# Nanobody substitutions against a Marinicella marina glutaredoxin domain

The target was a glutaredoxin domain-containing protein from Marinicella marina. Its site centred on a helix bearing both basic and hydrophobic side chains, with strands and loops alongside. The binder was a 116-residue nanobody (VHH). All structures and effects on binding described here were computed, not measured in a laboratory.

Target sequence: MKLLIMLAVAFFIYQKWGVTDASAELNQKHGSDVIMYSTSTCGYCKKARVLLNMQGVKYKDLDIGKSATANAEFKSLGGRGVPLFLIQGEVIKGFNQNRVLELVKGL

Starting nanobody: QVQLQESGGGLVQAGGSLRLSCVASGRGASTYDMVWFRQAPGKERKFVAAILGDDLYYAESVKGRFTISRDNAKNTVHLQMNSLKPEDTAVYYCHSLSDYTPDTYWGKGTQVTVSS

Numbering is sequential along each chain and follows no antibody scheme. In the starting model, binder residues F47, A50, L52 and Y57 gathered around target V50, and framework residue F37 rested on target N53. Binder D33 and D55 formed salt bridges with target K46 and K47, respectively. Each variant was made from the best design so far, called the template, and compared with it.

## 1. Y57T+L97R

In the starting design, Y57 of CDR2 lay against target V50, while L97 of CDR3 grazed target K46, R49 and V50. The Y57T+L97R variant was predicted to bind far less strongly and was dropped. It had no reliable pose. Threonine may have been too short to cover V50, or arginine may have been repelled by the basic helix, but the two effects could not be separated.

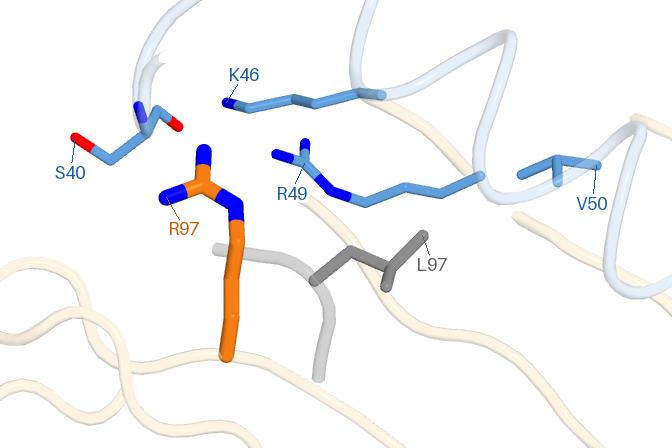
L97R laid onto the template's pose near target S40, K46, R49 and V50, with the old side chain in gray, the new one in orange and target residues in blue. These views use one predicted model apiece and draw its polar contacts as dashes; only those that persist from model to model count as bonds in the text.

## 2. Y58P+Y100D

Both binder tyrosines made only light contact, Y58 with target M54 and Y100 with target S40, R49 and K66. Swapping in Y58P+Y100D was expected to leave the nanobody a much weaker binder, so the template stayed. The complex could not be modelled with confidence. Proline may have distorted the backbone at the end of CDR2, although losing the ring in CDR3 could also have mattered.

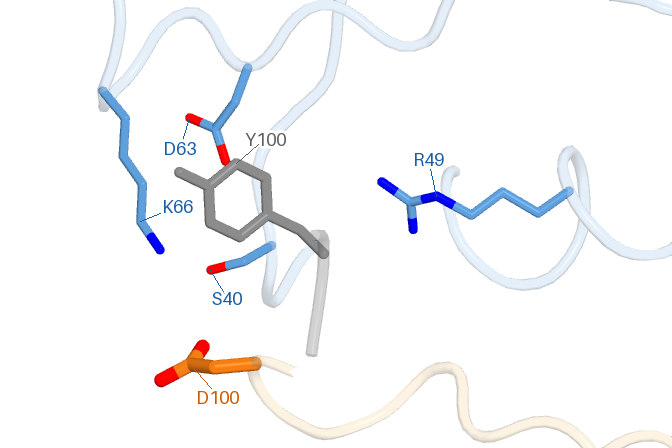
Y100D laid onto the template's pose, with target S40, R49, D63 and K66.

## 3. Y100H

This substitution put a smaller, more polar ring where binder Y100 had brushed target S40, R49 and K66. Predicted binding after Y100H was far weaker, and the variant was set aside. No dependable pose emerged, and the tyrosine's slight contacts did not explain so large a loss.

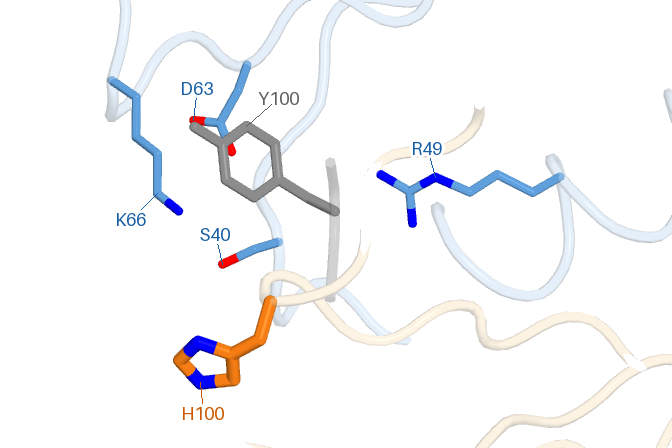
Y100H superimposed on the template's pose beside target S40, R49, D63 and K66.

## 4. Y32D

Binder Y32, in CDR1, had no consistent contact with the target. For the Y32D variant, the modelled interface bound better, and it became the template. The aspartate made no lasting contact either, and the salt bridge from binder D55 to target K47 disappeared, so the contacts did not account for the gain. Extra negative charge may have suited the basic helix at a distance, or the loop may have settled differently.

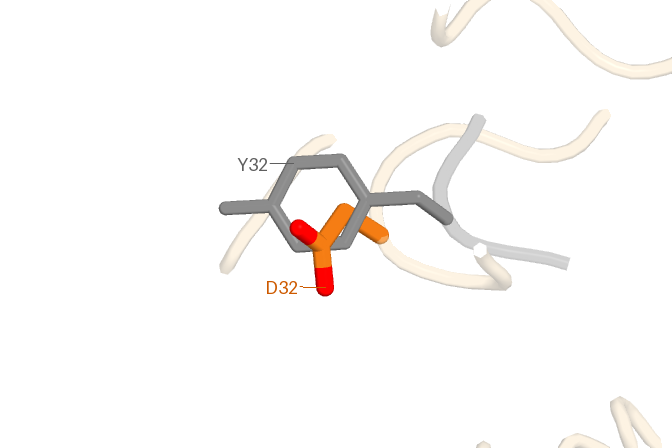
Y32D, with no target residue close enough to be drawn.

## 5. Y100H on the Y32D template

In the new template, binder Y100 rested against target S40, R49 and D61, and its backbone hydrogen-bonded to that of S40. All told, the Y100H variant was computed to bind the target far more weakly, and it was not kept. It could not be placed reliably. Histidine by itself probably failed to replace the packing of the larger ring.

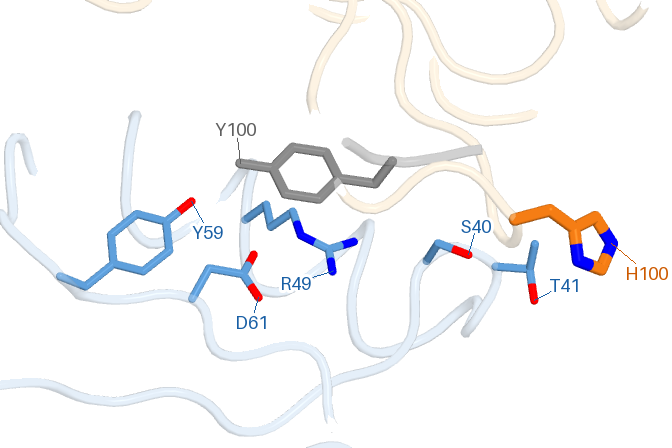
Y100H laid onto the Y32D template's pose, with target S40, T41, R49, Y59 and D61.

## 6. L52A+L97I

Binder L52 lay across target K46, K47 and V50, and binder L97 also leaned on K46. The L52A+L97I variant probably bound far less strongly, according to the prediction, and both leucines were retained. No trustworthy pose was found. Alanine would have removed much of the hydrophobic cover over the helix, while isoleucine branches closer to the backbone than leucine and may have fitted poorly. Either could have caused the loss.

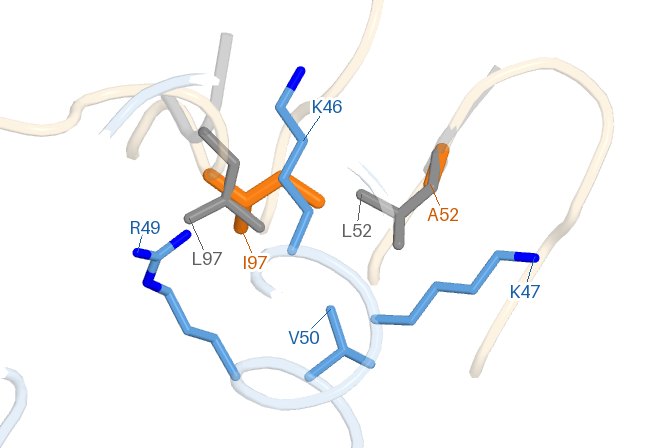
L52A+L97I overlaid on the template's pose, with target K46, K47, R49 and V50.

## 7. A50G

Binder A50, in CDR2, sat against target V50. Swapping in A50G left the nanobody a much weaker binder in the prediction, and alanine stayed. The variant's placement was uncertain. Removing the methyl group probably opened a gap in the hydrophobic cluster around V50, and glycine may also have loosened the backbone.

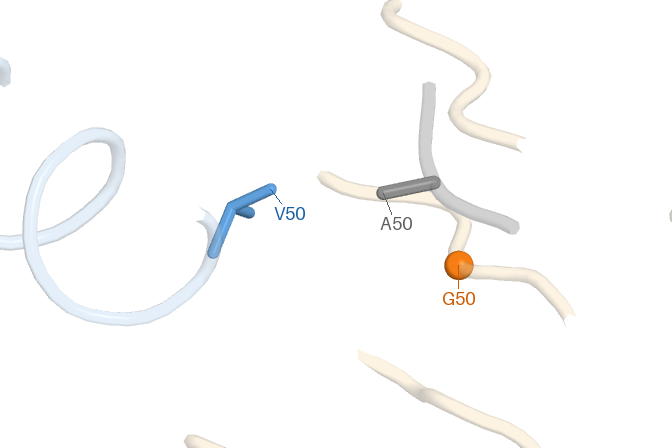
A50G next to target V50.

## 8. D99S

Binder D99, in CDR3, formed a hydrogen bond with target S40. Computed binding after D99S was far weaker, so the template was unchanged. There was no dependable pose to inspect. Serine can also form hydrogen bonds, but it is shorter and uncharged, so the loss may have reflected either reach or reduced attraction to a basic surface.

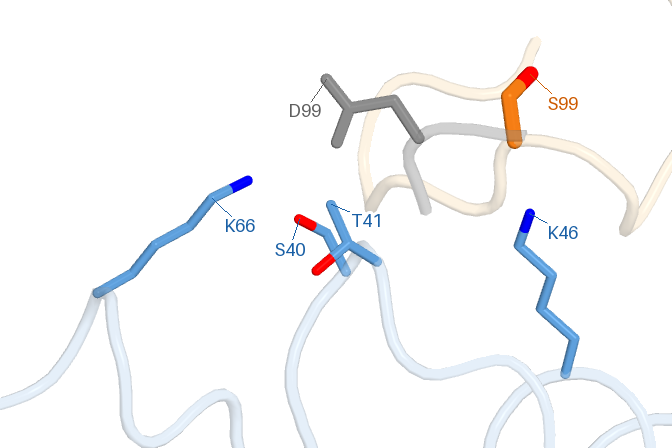
D99S with target S40, T41, K46 and K66.

## 9. Y100H+P102D

Binder Y100 contacted target S40, R49 and D61, whereas nearby P102 had no steady partner on the target. For the Y100H+P102D variant, the interface was predicted to bind better, and both substitutions joined Y32D in the template.

H100 hydrogen-bonded to target S38, R49 and D63, and D102 formed a salt bridge with target K60. Binder L97 gained packing against target V50 and a backbone hydrogen bond to R49, and binder S98 bonded to target K46. The contacts of binder L52 with target V50 and binder D99 with target S40 were lost.

Because Y100H alone had fared badly on the same template, P102D evidently changed how the histidine was tolerated, perhaps by freeing the loop from proline's constraint and anchoring it at K60. P102D was not tried alone, so the histidine's own value remained unknown.

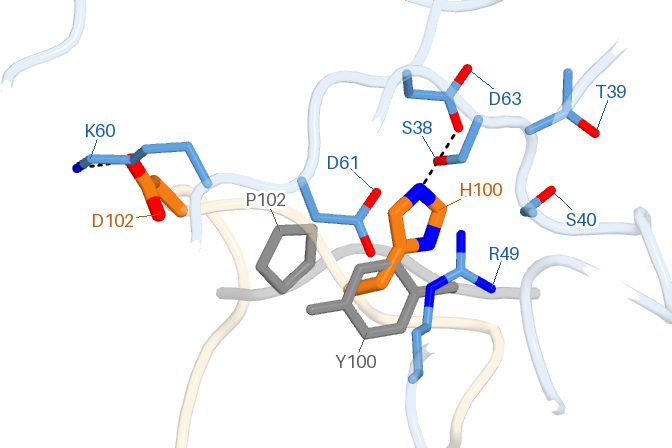
Y100H+P102D, with the old binder laid onto the new pose, among target S38, S40, R49, K60, D61 and D63.

## 10. Y57V

Binder Y57 now covered both V50 and M54 on the target helix. Overall, the Y57V variant was expected to bind the target far more weakly, and it was discarded. No convincing complex was obtained. Valine is hydrophobic but short, which suggested that this position needed the reach and broad face of the ring.

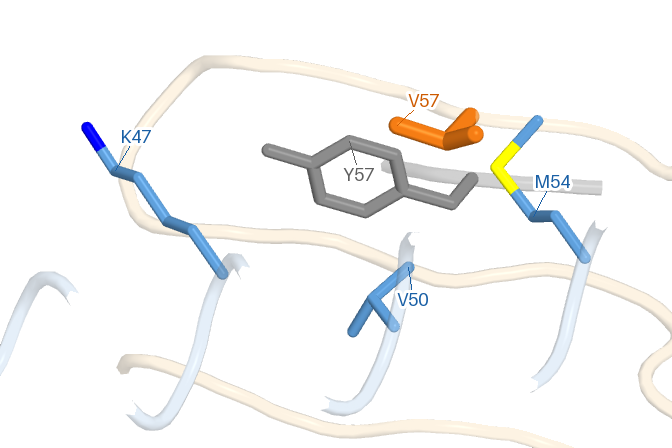
Y57V with target K47, V50 and M54.

## 11. T31V+Y58F

Binder T31 had no regular contact with the target, and binder Y58 only skimmed target M54. The T31V+Y58F variant was predicted to bind about as strongly as the template, which was kept. V31 remained out of contact and F58 still skimmed M54, so the deleted hydroxyl groups probably mattered little. Binder H100 lost its hydrogen bonds to target S38 and R49 and its packing against S40, with no evident net cost.

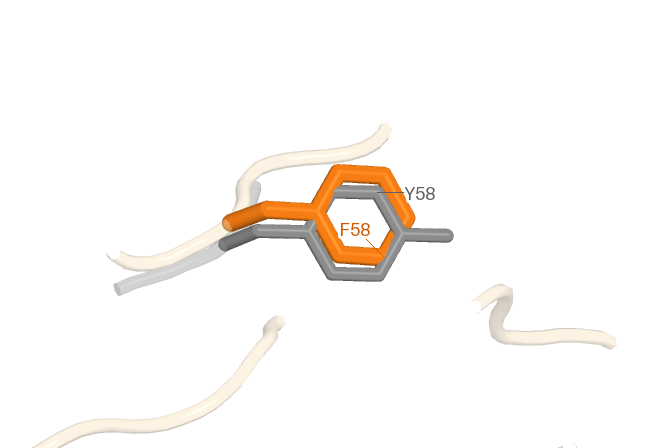
Y58F, with no target residue near enough to be shown.

## 12. Y57K

Lysine replaced the binder tyrosine that lay over target V50 and M54. Swapping in Y57K made the nanobody a far weaker binder in the model, and the tyrosine was retained. The pose was unresolved. Lysine has length but no flat face, and its charge may have been unwelcome near target K47. Together with the valine result, this pointed to a need for aromatic packing.

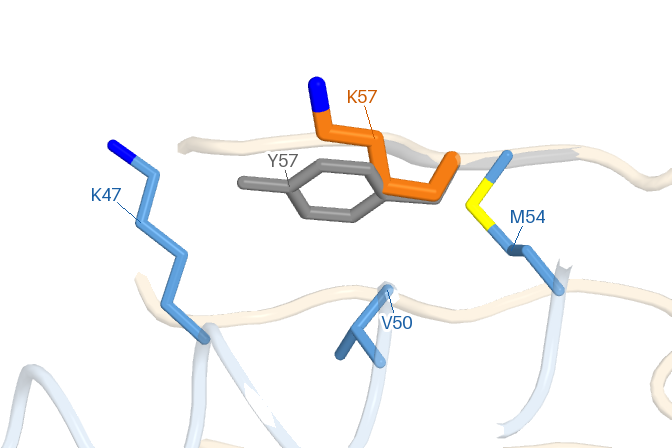
Y57K laid onto the template's pose, with target K47, V50 and M54.

## 13. L97K

Binder L97 nestled against target K46 and V50, with its backbone hydrogen-bonded to target R49. Modelled binding after L97K was far weaker, and the variant was dropped. It could not be positioned with confidence. A positive charge near K46 and R49 was probably repelled, and lysine would also have been a poorer partner for V50.

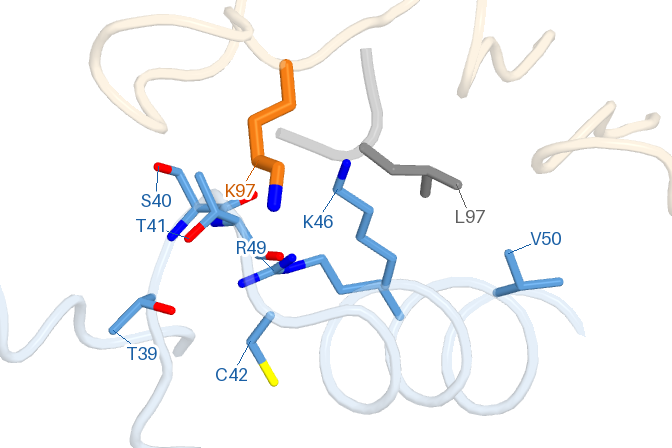
L97K superimposed on the template's pose, with target residues including S40, K46, R49 and V50.

## 14. T101L

Binder T101, in CDR3, made only glancing contact with target D61 and D63. For the T101L variant, the computed interface bound better, and the substitution was carried into the template.

The leucine itself only brushed target R49, N53 and Y59. Its neighbours H100 and D102, however, both gained hydrogen bonds to the backbone of target D61, and H100 also settled against target L62. Binder H100 gave up contacts with target S38 and S40, and binder S98 lost its bond to target K46. The benefit therefore seemed indirect, through a better seating of CDR3 along the target strand.

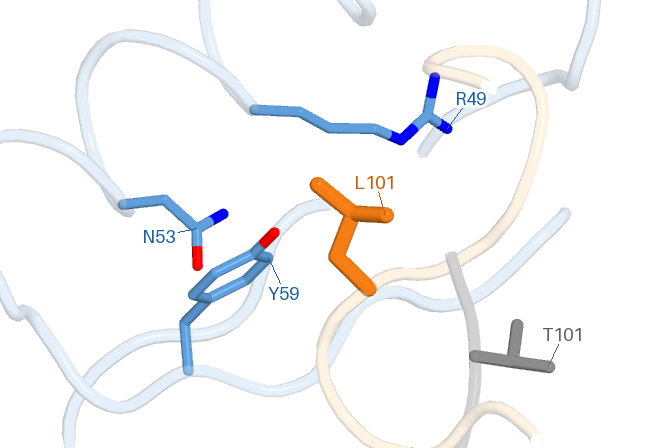
T101L, with the old binder laid onto the new pose, near target R49, N53 and Y59.

## 15. L97D

Binder L97 still lay against target K46 and V50 and kept its backbone bond to R49. On balance, the L97D variant was predicted to bind the target far more weakly, and it was not adopted.

D97 formed a salt bridge with target R49 but no longer touched V50. Binder L52 regained target V50, and binder D55 regained its bridge to target K47. Meanwhile, binder S98 and H100 lost their hydrogen bonds to the target backbone at S40 and D61. The new charge pairs apparently could not make up for the leucine's packing and those bonds.

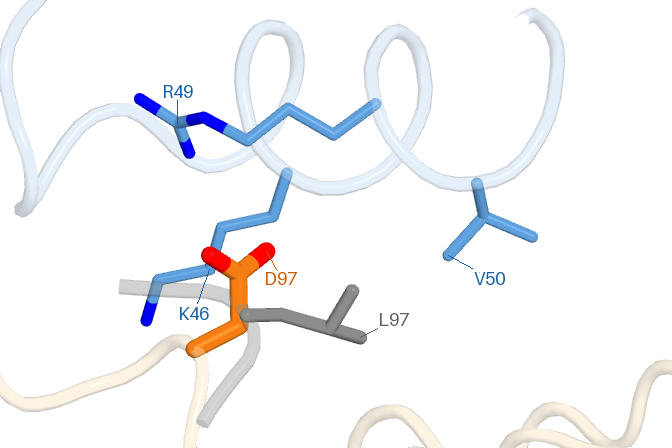
L97D with target K46, R49 and V50.

## 16. L97E

Glutamate, a longer acid, replaced the same binder leucine beside target K46, R49 and V50. The L97E variant was computed to bind far less strongly, so leucine remained.

E97 bridged to target R49, lay against K46 and made a backbone hydrogen bond to it, but the pose shifted. Binder L52 again picked up target V50, while binder S98 and H100 again lost their bonds to the target backbone. Since both charge signs had fared badly here, leucine's nonpolar shape was the likeliest requirement.

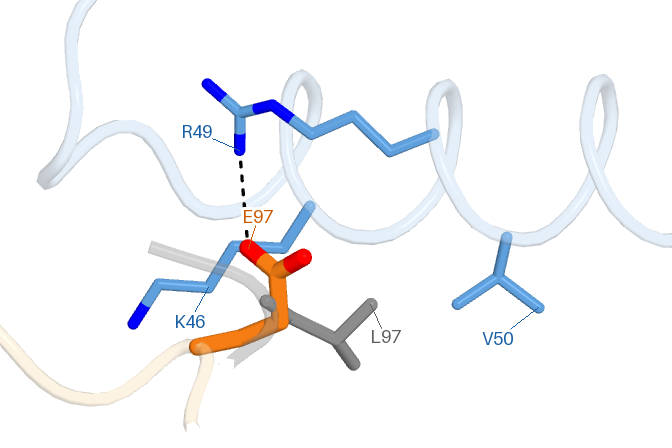
L97E beside target K46, R49 and V50.

## 17. S98D+L101W

Binder S98 rested on target S40 and hydrogen-bonded to its backbone, while binder L101 lightly touched target R49, N53 and Y59. Swapping in S98D+L101W was expected to leave the nanobody a weaker binder, and neither substitution was kept.

D98 traded the S40 contacts for a salt bridge with target K46, and W101 lay against target R49. Binder H100 lost its bond to the target D61 backbone and its contact with L62, and binder D102 no longer leaned on target K60. Either substitution may have drawn CDR3 away from the strand.

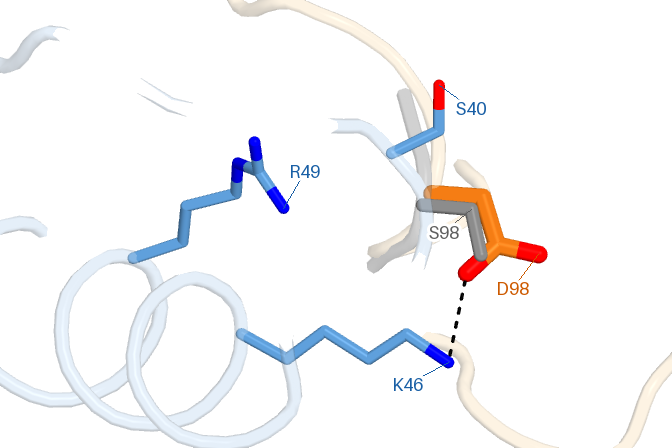
S98D with target S40, K46 and R49.

## The final design

The best design was variant 14, carrying Y32D+Y100H+T101L+P102D. It was predicted to bind far better than the starting nanobody, and its interface was modelled with confidence.

Final sequence: QVQLQESGGGLVQAGGSLRLSCVASGRGASTDDMVWFRQAPGKERKFVAAILGDDLYYAESVKGRFTISRDNAKNTVHLQMNSLKPEDTAVYYCHSLSDHLDDTYWGKGTQVTVSS

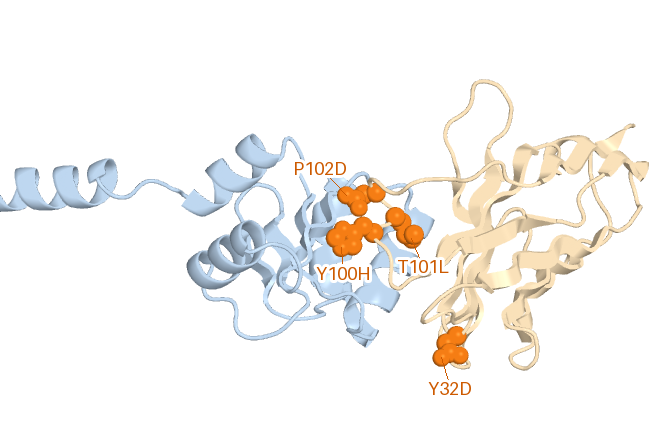
The whole final complex, with the target in pale blue, the binder in pale orange and the side chains that differ from the start as orange spheres.

## What this target wants from a binder

The predictions favored hydrophobic cover over the target helix at V50, N53 and M54. Binder F37 and F47 supplied part of it, though neither was varied. The rest called for a small alanine at binder position 50, an aromatic ring at 57 and leucine at 97, with L52 lying over target K46 and K47. Acidic binder residues complemented this patch, D33 pairing with target K46 and E44 with target K58. Aspartate was also preferred at binder positions 32 and 99, although neither held a steady contact in the final model.

The predictions also favored a CDR3 that hydrogen-bonded to the target backbone, through binder S98 at target S40 and binder H100 and D102 at target D61. Histidine at 100 was tolerated only alongside D102, and leucine between them appeared to help seat the loop, even with D102 close to the like charge of target D61.

The changes to avoid were trimming the side chains around target V50, placing either charge at binder position 97, and trading CDR3's bonds to the target backbone for new salt bridges to the helix.